The binder covered a mostly helical face of the Gcp-like domain-containing protein from the Parcubacteria group. Leucines, alanines and aromatic rings made much of this surface nonpolar, while serine, threonine, asparagine and charged residues offered polar partners alongside them. The design was a 65-residue minibinder that met this face with several strands and a helix.

Target sequence: MILCIDTTQKEKLEVRIYDSRREQSDMISVPFFCNESELLLKTIDDILKKNTLQKPQGIIVVKGATGRFSRIRLGVTITNALGFAWDVPVFGILQNEEIESAVHTISESAGFEAPVIPVYDKEPNVI

Starting binder sequence: SSAYEFSDNPEIYELENGNRVIALEDKDGNYLLIFVDPKGNSFSQYVSAEDKRDILSFLRFRRIQ

The predicted pose of the binder on its target:
Amino acid sequence: MILCIDTTQKEKLEVRIYDSRREQSDMISVPFFCNESELLLKTIDDILKKNTLQKPQGIIVVKGATGRFSRIRLGVTITNALGFAWDVPVFGILQNEEIESAVHTISESAGFEAPVIPVYDKEPNVI
Amino acid sequence: SSAYEFSDNPEIYELENGNRVIALEDKDGNYLLIFVDPKGNSFSQYVSAEDKRDILSFLRFRRIQ
């Protein structure tokens, strides 16, 4: 079971579970409000419990999206901490990348090797 | 400046597998978290105090210093 974390959408965060067939088997989507790190961690805990999991076998995170620096940082920071603590591989994708190929790639890894490095695009039209 | 920007009173946390997190507070109340495995591999992440609290309590790290 692979956990996928997407904090880059405008008004919500999403966590998803991918199974051994590389297919999405569950999803929780919640609106963003206060205490964003607490909300993300609770949502992760909820989806793991719903699926009777102590931990995933790997974590995929959206590491880059246009104009969402604090949201990218949130998702990447939490993913690296969890991957490190659980000793599971972590993998970053860009917002436009196909999740299924990342699920395949990470499923062949055994443990935490290196953190995901966030990718920030330049500021649109602000400066 | 040769002055160290972080507190000289680090917090040290440990998991059962020997993985550690060292938390260093800076002058703004933010933290550098240094994640160190038993083999000596490490990485760091700069986080808010709120994120530090939430991460460490969720992962049930045991404070040892």

All complexes were computer models, and every effect on binding was estimated from their interfaces rather than measured. Each variant was compared with the parent sequence, the best design up to that point. Mutations always refer to the binder.

The paired mutations p.Phe58Leu and p.Phe61Leu produced a large predicted loss. From the binder's helix, Phe58 had rested against target Leu41, Asp45, Leu82 and Trp86, whereas leucine reached only Leu41 and Leu82. In the nearby loop, Leu61 gave up the contact that Phe61 had made with target Ala85, and binder Asn19 also lost its hydrogen bond to the backbone of target Phe84. Leucine preserved nonpolar character but apparently lacked the reach of the rings, although the two mutations could not be judged separately.

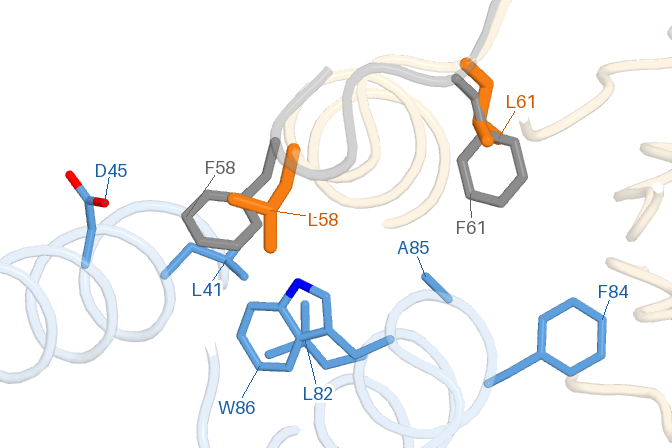
p.Phe58Leu and p.Phe61Leu near target Leu41, Leu82, Ala85 and Trp86, with old side chains gray, new ones orange and target residues blue. Only one of the repeated predictions is pictured each time, with dashes for its possible hydrogen bonds; the discussion ignores those that don't recur across predictions.

On its own, p.Phe58Asp was predicted to be severely damaging. Of the ring's former partners, aspartate retained only target Leu41. A short carboxylate probably covered this largely nonpolar patch poorly, and target Asp45 offered it only a like charge.

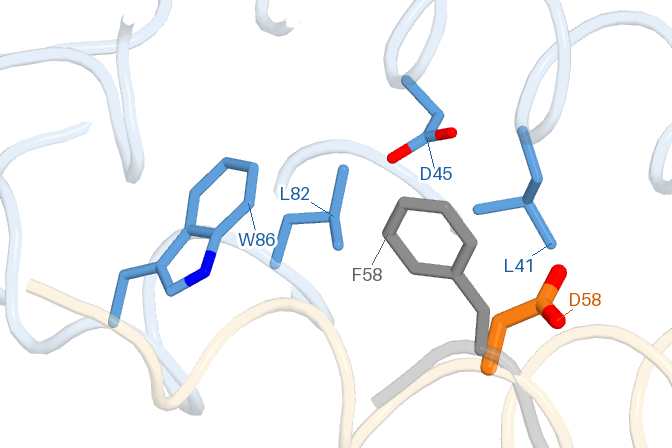
p.Phe58Asp with target Leu41, Asp45, Leu82 and Trp86.

The mutation p.Asp51Glu was predicted to be advantageous. In the binder's helix, Asp51 had formed a hydrogen bond with target Ser37; glutamate instead made a salt bridge with target Arg73. The charge was unchanged, so the extra methylene group plausibly let the carboxylate reach a complementary partner. This variant became the parent sequence.

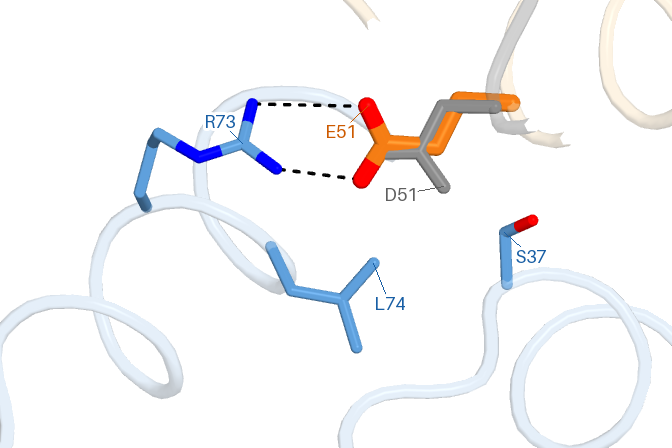
p.Asp51Glu with target Ser37, Arg73 and Leu74.

One position earlier, p.Glu50Gln left predicted binding about the same. Both side chains only grazed target Ser37, which suggested that the charge here mattered little. The parent kept Glu50.

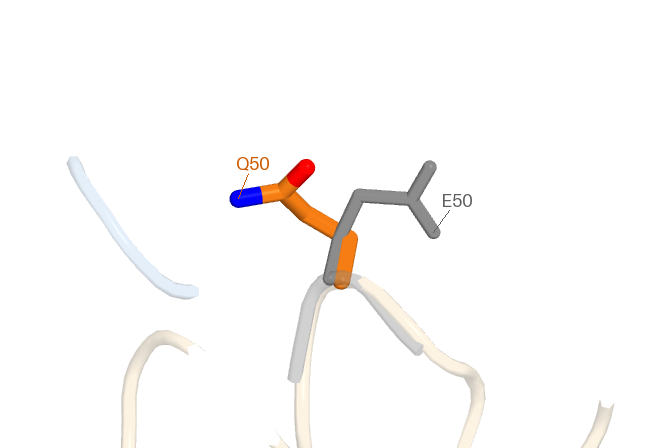
p.Glu50Gln, with no target residue close enough to draw.

Combining p.Asn17Thr with p.Ser48Thr brought a predicted gain. Both lay in binder loops: position 17 lost a faint contact with target Ala85, while position 48, previously without a steady partner, now brushed target Arg73. Elsewhere, binder Phe61 gained packing against target Phe84. Branched threonines may have adjusted the loops, but these small changes did not clearly explain the result or identify the mutation responsible. Both threonines joined Glu51 in the parent sequence.

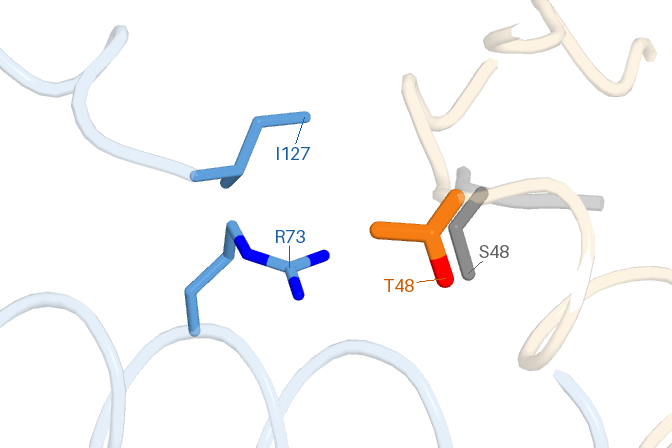
p.Ser48Thr with target Arg73 and Ile127.

At the binder's C-terminus, p.Gln65Asn was predicted to be neutral and was not retained. Neither amide had a lasting contact with the target, so shortening the side chain changed little.

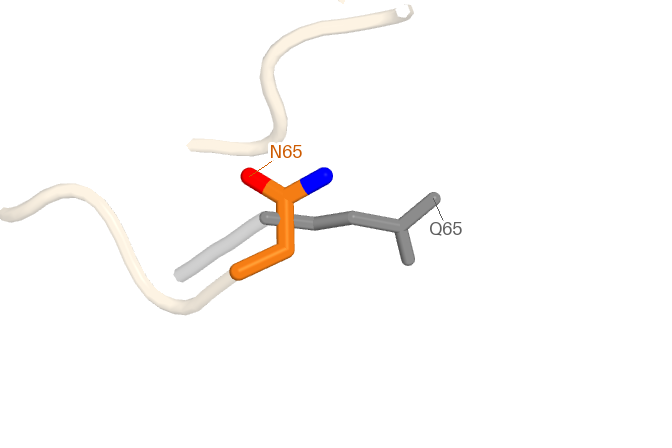
p.Gln65Asn, with no target residue within drawing range.

The models tolerated p.Phe35Tyr. From the binder's third strand, tyrosine lay against target Ala81 and Phe84 just as phenylalanine had. The shared ring seemed to supply the packing, with no evident benefit from the hydroxyl group, and Phe35 stayed.

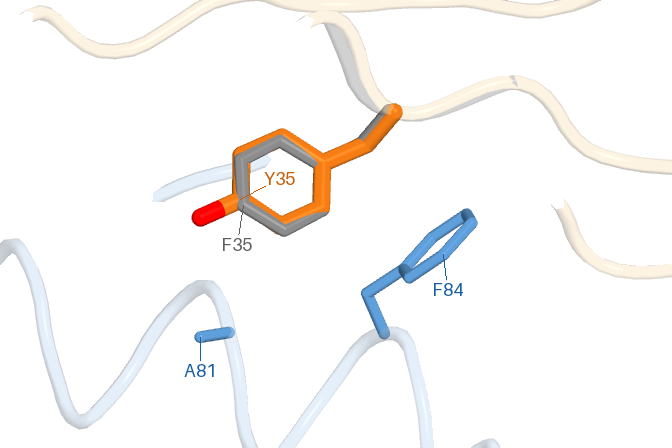
p.Phe35Tyr with target Ala81 and Phe84.

Together, p.Phe6Tyr and p.Asn9Lys made no appreciable predicted difference. These loop positions did not engage the target steadily before or after, leaving the added hydroxyl and positive charge without partners across the interface. The parent was unchanged.

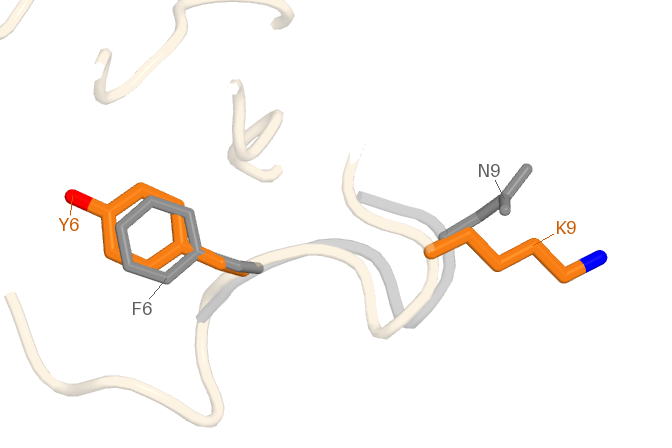
p.Phe6Tyr and p.Asn9Lys, with no target residue near enough to show.

A large predicted loss followed p.Asn19Trp with p.Gln45Tyr. Asn19, in the binder's second strand, had packed against target Phe84 and bonded to its backbone; tryptophan lay against Phe84 and Ala85 without that bond. Gln45, in the fourth strand, had touched and hydrogen-bonded to both target Thr77, through its backbone, and Asn80, whereas tyrosine held only Asn80.

Although binder Asp54 gained packing on target Ser37, binder Phe43, Leu59 and Phe61 lost contact with target Asn80, Trp86 and Ala85, respectively. Such scattered losses suggested that one or both bulky rings had disturbed the fit.

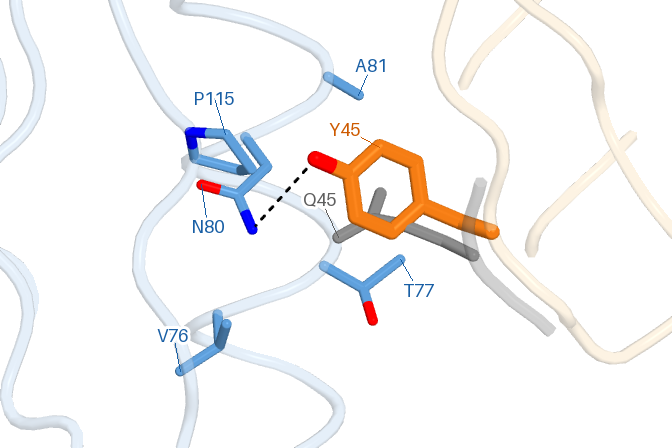
p.Gln45Tyr with target Val76, Thr77, Asn80, Ala81 and Pro115.

The variant carrying p.Asn19Ala and p.Arg62Lys was predicted to be tolerated, and the parent stood. Alanine still touched target Phe84 but could not form the side-chain hydrogen bond, and binder Phe61 lost its own Phe84 contact. Position 62 had no steady partner with either basic residue. The hydrogen bond from Asn19 therefore appeared dispensable, at least with a small replacement.

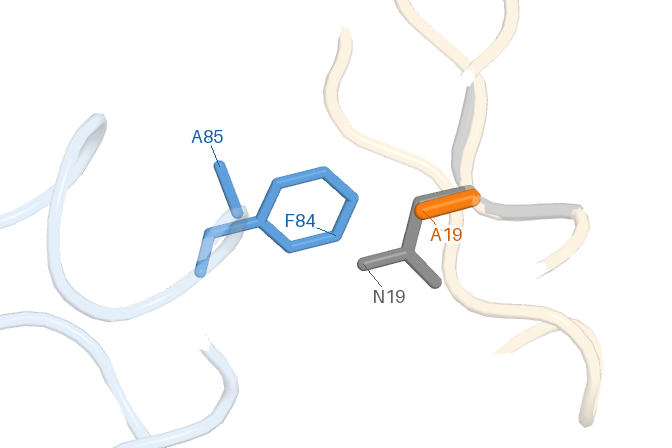
p.Asn19Ala with target Phe84 and Ala85.

With p.Arg53Ser, the prediction hardly moved, and Arg53 was kept. Although it belonged to the helix that met the target, this position made no persistent contact as either arginine or serine.

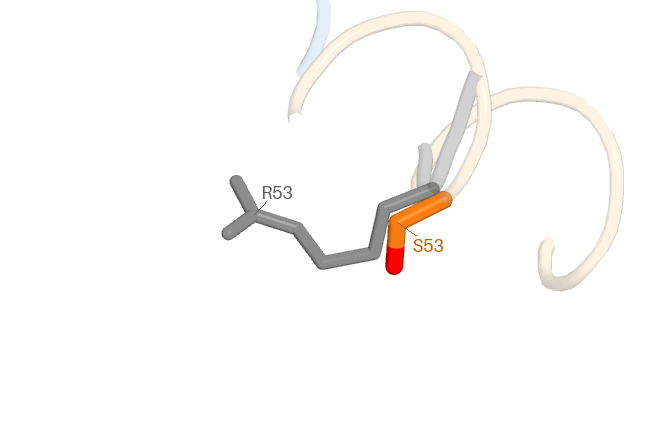
p.Arg53Ser, with no target residue close enough to appear.

The pair p.Asn19Trp and p.Arg20Gln was predicted to be strongly damaging. Tryptophan packed against target Phe84 and Asp87 without the backbone hydrogen bond, while position 20 skimmed Phe84 as before. Binder Leu59 lost target Ala81, and binder Phe61 lost target Phe84. Since alanine had been accepted at position 19 and both tryptophan variants fared badly, excess bulk was the likeliest cause, though tryptophan was never tested alone.

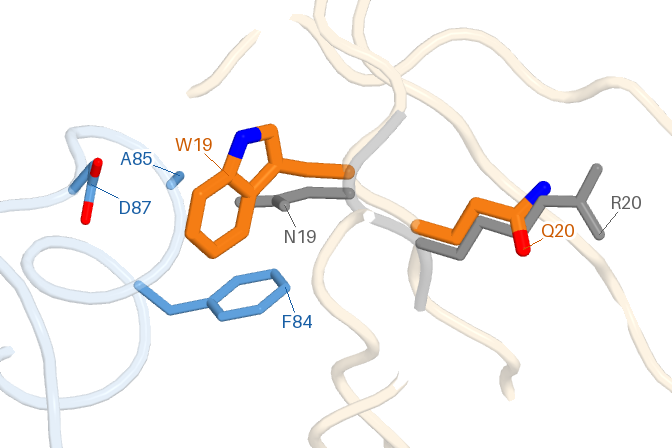
p.Asn19Trp and p.Arg20Gln with target Phe84, Ala85 and Asp87.

Truncation by p.Leu59Ala was predicted to be tolerated but was not adopted. The helical leucine had nestled against target Ala81, Leu82, Ala85 and Trp86; alanine made only glancing contact with Leu82 and Ala85. Binder Tyr46 also lost its backbone hydrogen bond to target Arg73. The contacts did not explain why so much could be given up, a reminder that a well-packed residue need not be essential.

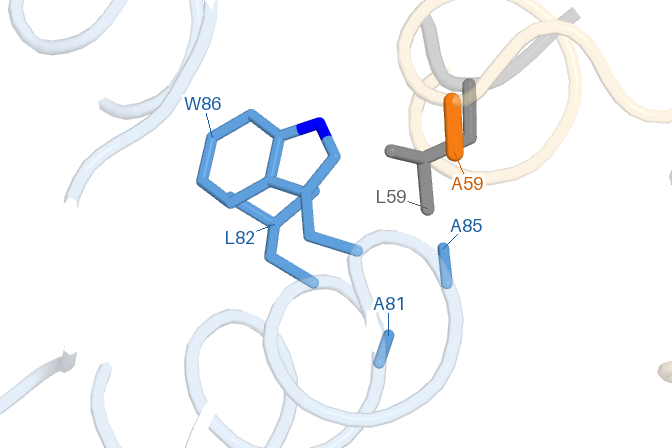
p.Leu59Ala with target Ala81, Leu82, Ala85 and Trp86.

Introducing p.Asn19Leu and p.Gln45Glu gave a predicted loss. Leucine exchanged the bond to the backbone of target Phe84 for packing on Phe84 and Ala85. Glutamate touched and hydrogen-bonded to target Thr77 but let go of Asn80. Binder Asp37 and Asp54 gained packing on target Phe84 and Ser37, respectively, while binder Leu15 lost target Ala85, Leu59 lost target Ala81, and Tyr46 lost its bond to target Arg73. The interface seemed to have shifted, but this variant alone could not show which mutation was responsible.

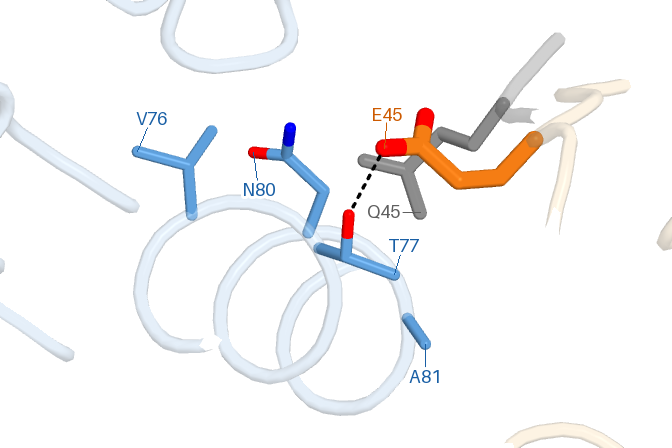
p.Gln45Glu with target Val76, Thr77, Asn80 and Ala81.

The combination of p.Val36Met and p.Phe58Arg was predicted to be damaging. Position 36, in a binder strand, remained at the fringe of target Phe84, while Arg58 kept only target Leu41 and made no salt bridge with target Asp45. Binder Leu59 lost target Trp86, and binder Asp54 came close to the like charge of target Glu38. In line with the earlier replacements at position 58, removal of the ring was the probable cause.

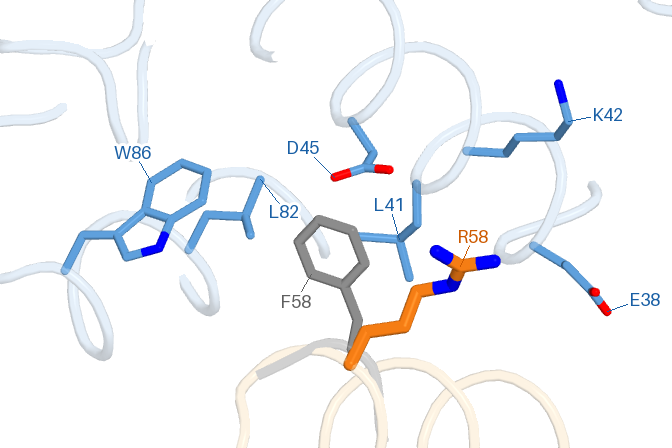
p.Phe58Arg with target Glu38, Leu41, Asp45, Leu82 and Trp86.

Neither a gain nor a loss was predicted for p.Glu50Leu with p.Asp54Asn, so the parent remained. Position 50, which had lightly touched target Asn35 and Ser37, now brushed only Ser37. Asn54 preserved the hydrogen bond to Ser37 and the packing on target Glu38, but not the bond to the Glu38 backbone. Removing negative charge beside a glutamate may have offset that loss.

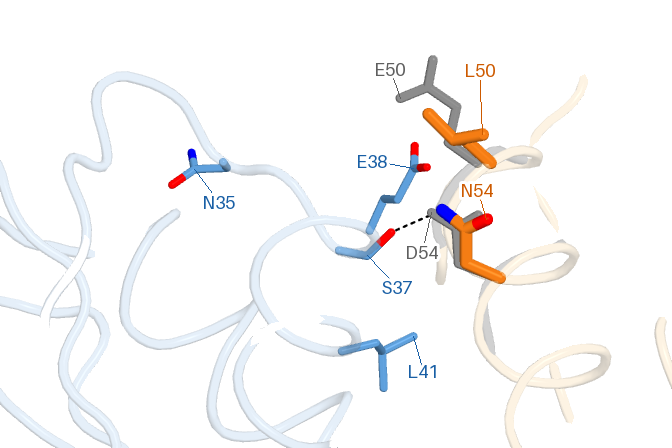
p.Asp54Asn and p.Glu50Leu with target Asn35, Ser37, Glu38 and Leu41.

Alone, p.Gln45Glu was predicted to be tolerated, and Gln45 stayed. Similar in shape to glutamine, glutamate hydrogen-bonded to target Thr77 and Asn80, although it packed only against Thr77. The earlier loss with p.Asn19Leu thus pointed to the leucine, either by itself or in combination with glutamate.

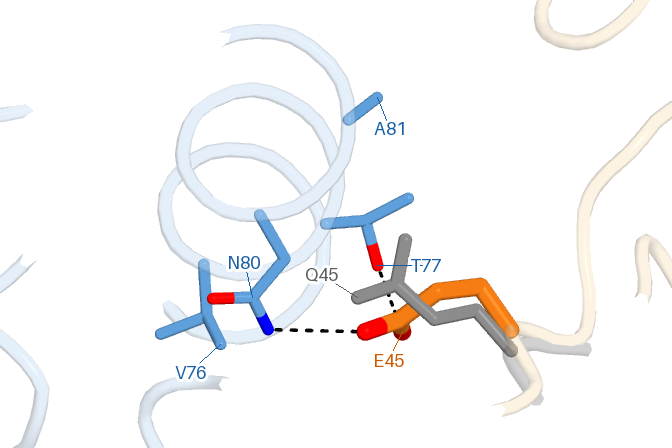
p.Gln45Glu as a single mutation, with target Val76, Thr77, Asn80 and Ala81.

For p.Gln45Arg, the models indicated a loss. Arginine gave up the hydrogen bonds to target Thr77 and Asn80 and only skirted target Arg73, Thr77 and Pro118. It was probably too long for the site that glutamine and glutamate had fitted, and its charge may have been unwelcome near Arg73.

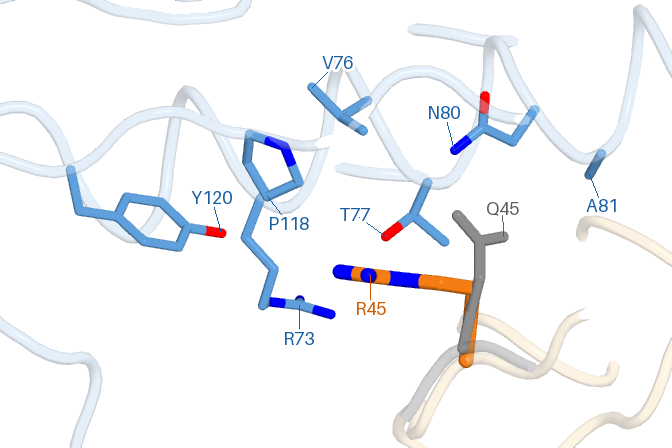
p.Gln45Arg with target Arg73, Thr77, Asn80 and Pro118.

The best design overall carried p.Asn17Thr, p.Ser48Thr and p.Asp51Glu. It was predicted to bind better than the starting design, and its interface was modelled with confidence.

Final binder sequence: SSAYEFSDNPEIYELETGNRVIALEDKDGNYLLIFVDPKGNSFSQYVTAEEKRDILSFLRFRRIQ

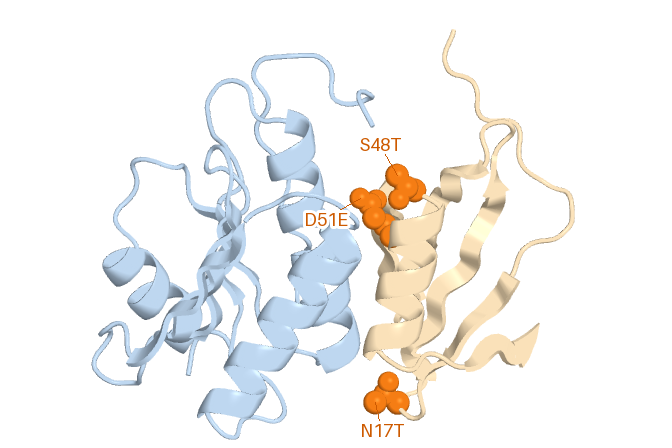
The final complex, with the target pale blue, the binder pale orange and side chains that differ from the start as orange spheres.

On this target, the predictions favored phenylalanine at binder position 58, spanning target Leu41, Asp45, Leu82 and Trp86; every variant with a smaller or charged residue there fared worse. They favored glutamate at position 51, long enough to pair with target Arg73, and glutamine or glutamate at position 45, bonding to target Thr77 and Asn80. Position 19, beside target Phe84, suited a compact residue such as asparagine or alanine, and the threonines at 17 and 48 were favored as a pair.

Around these positions, binder Leu15, Phe35, Phe43, Ile55, Leu59 and Phe61 supplied nonpolar packing along the target helix bearing Ala81, Phe84 and Ala85, though the models accepted tyrosine at 35 and alanine at 59. Aspartate or asparagine served at position 54, opposite target Ser37. The predictions argued against removing the Phe58 ring and against arginine at 45. From paired mutations only, they also cautioned against tyrosine at 45 and tryptophan or leucine at 19.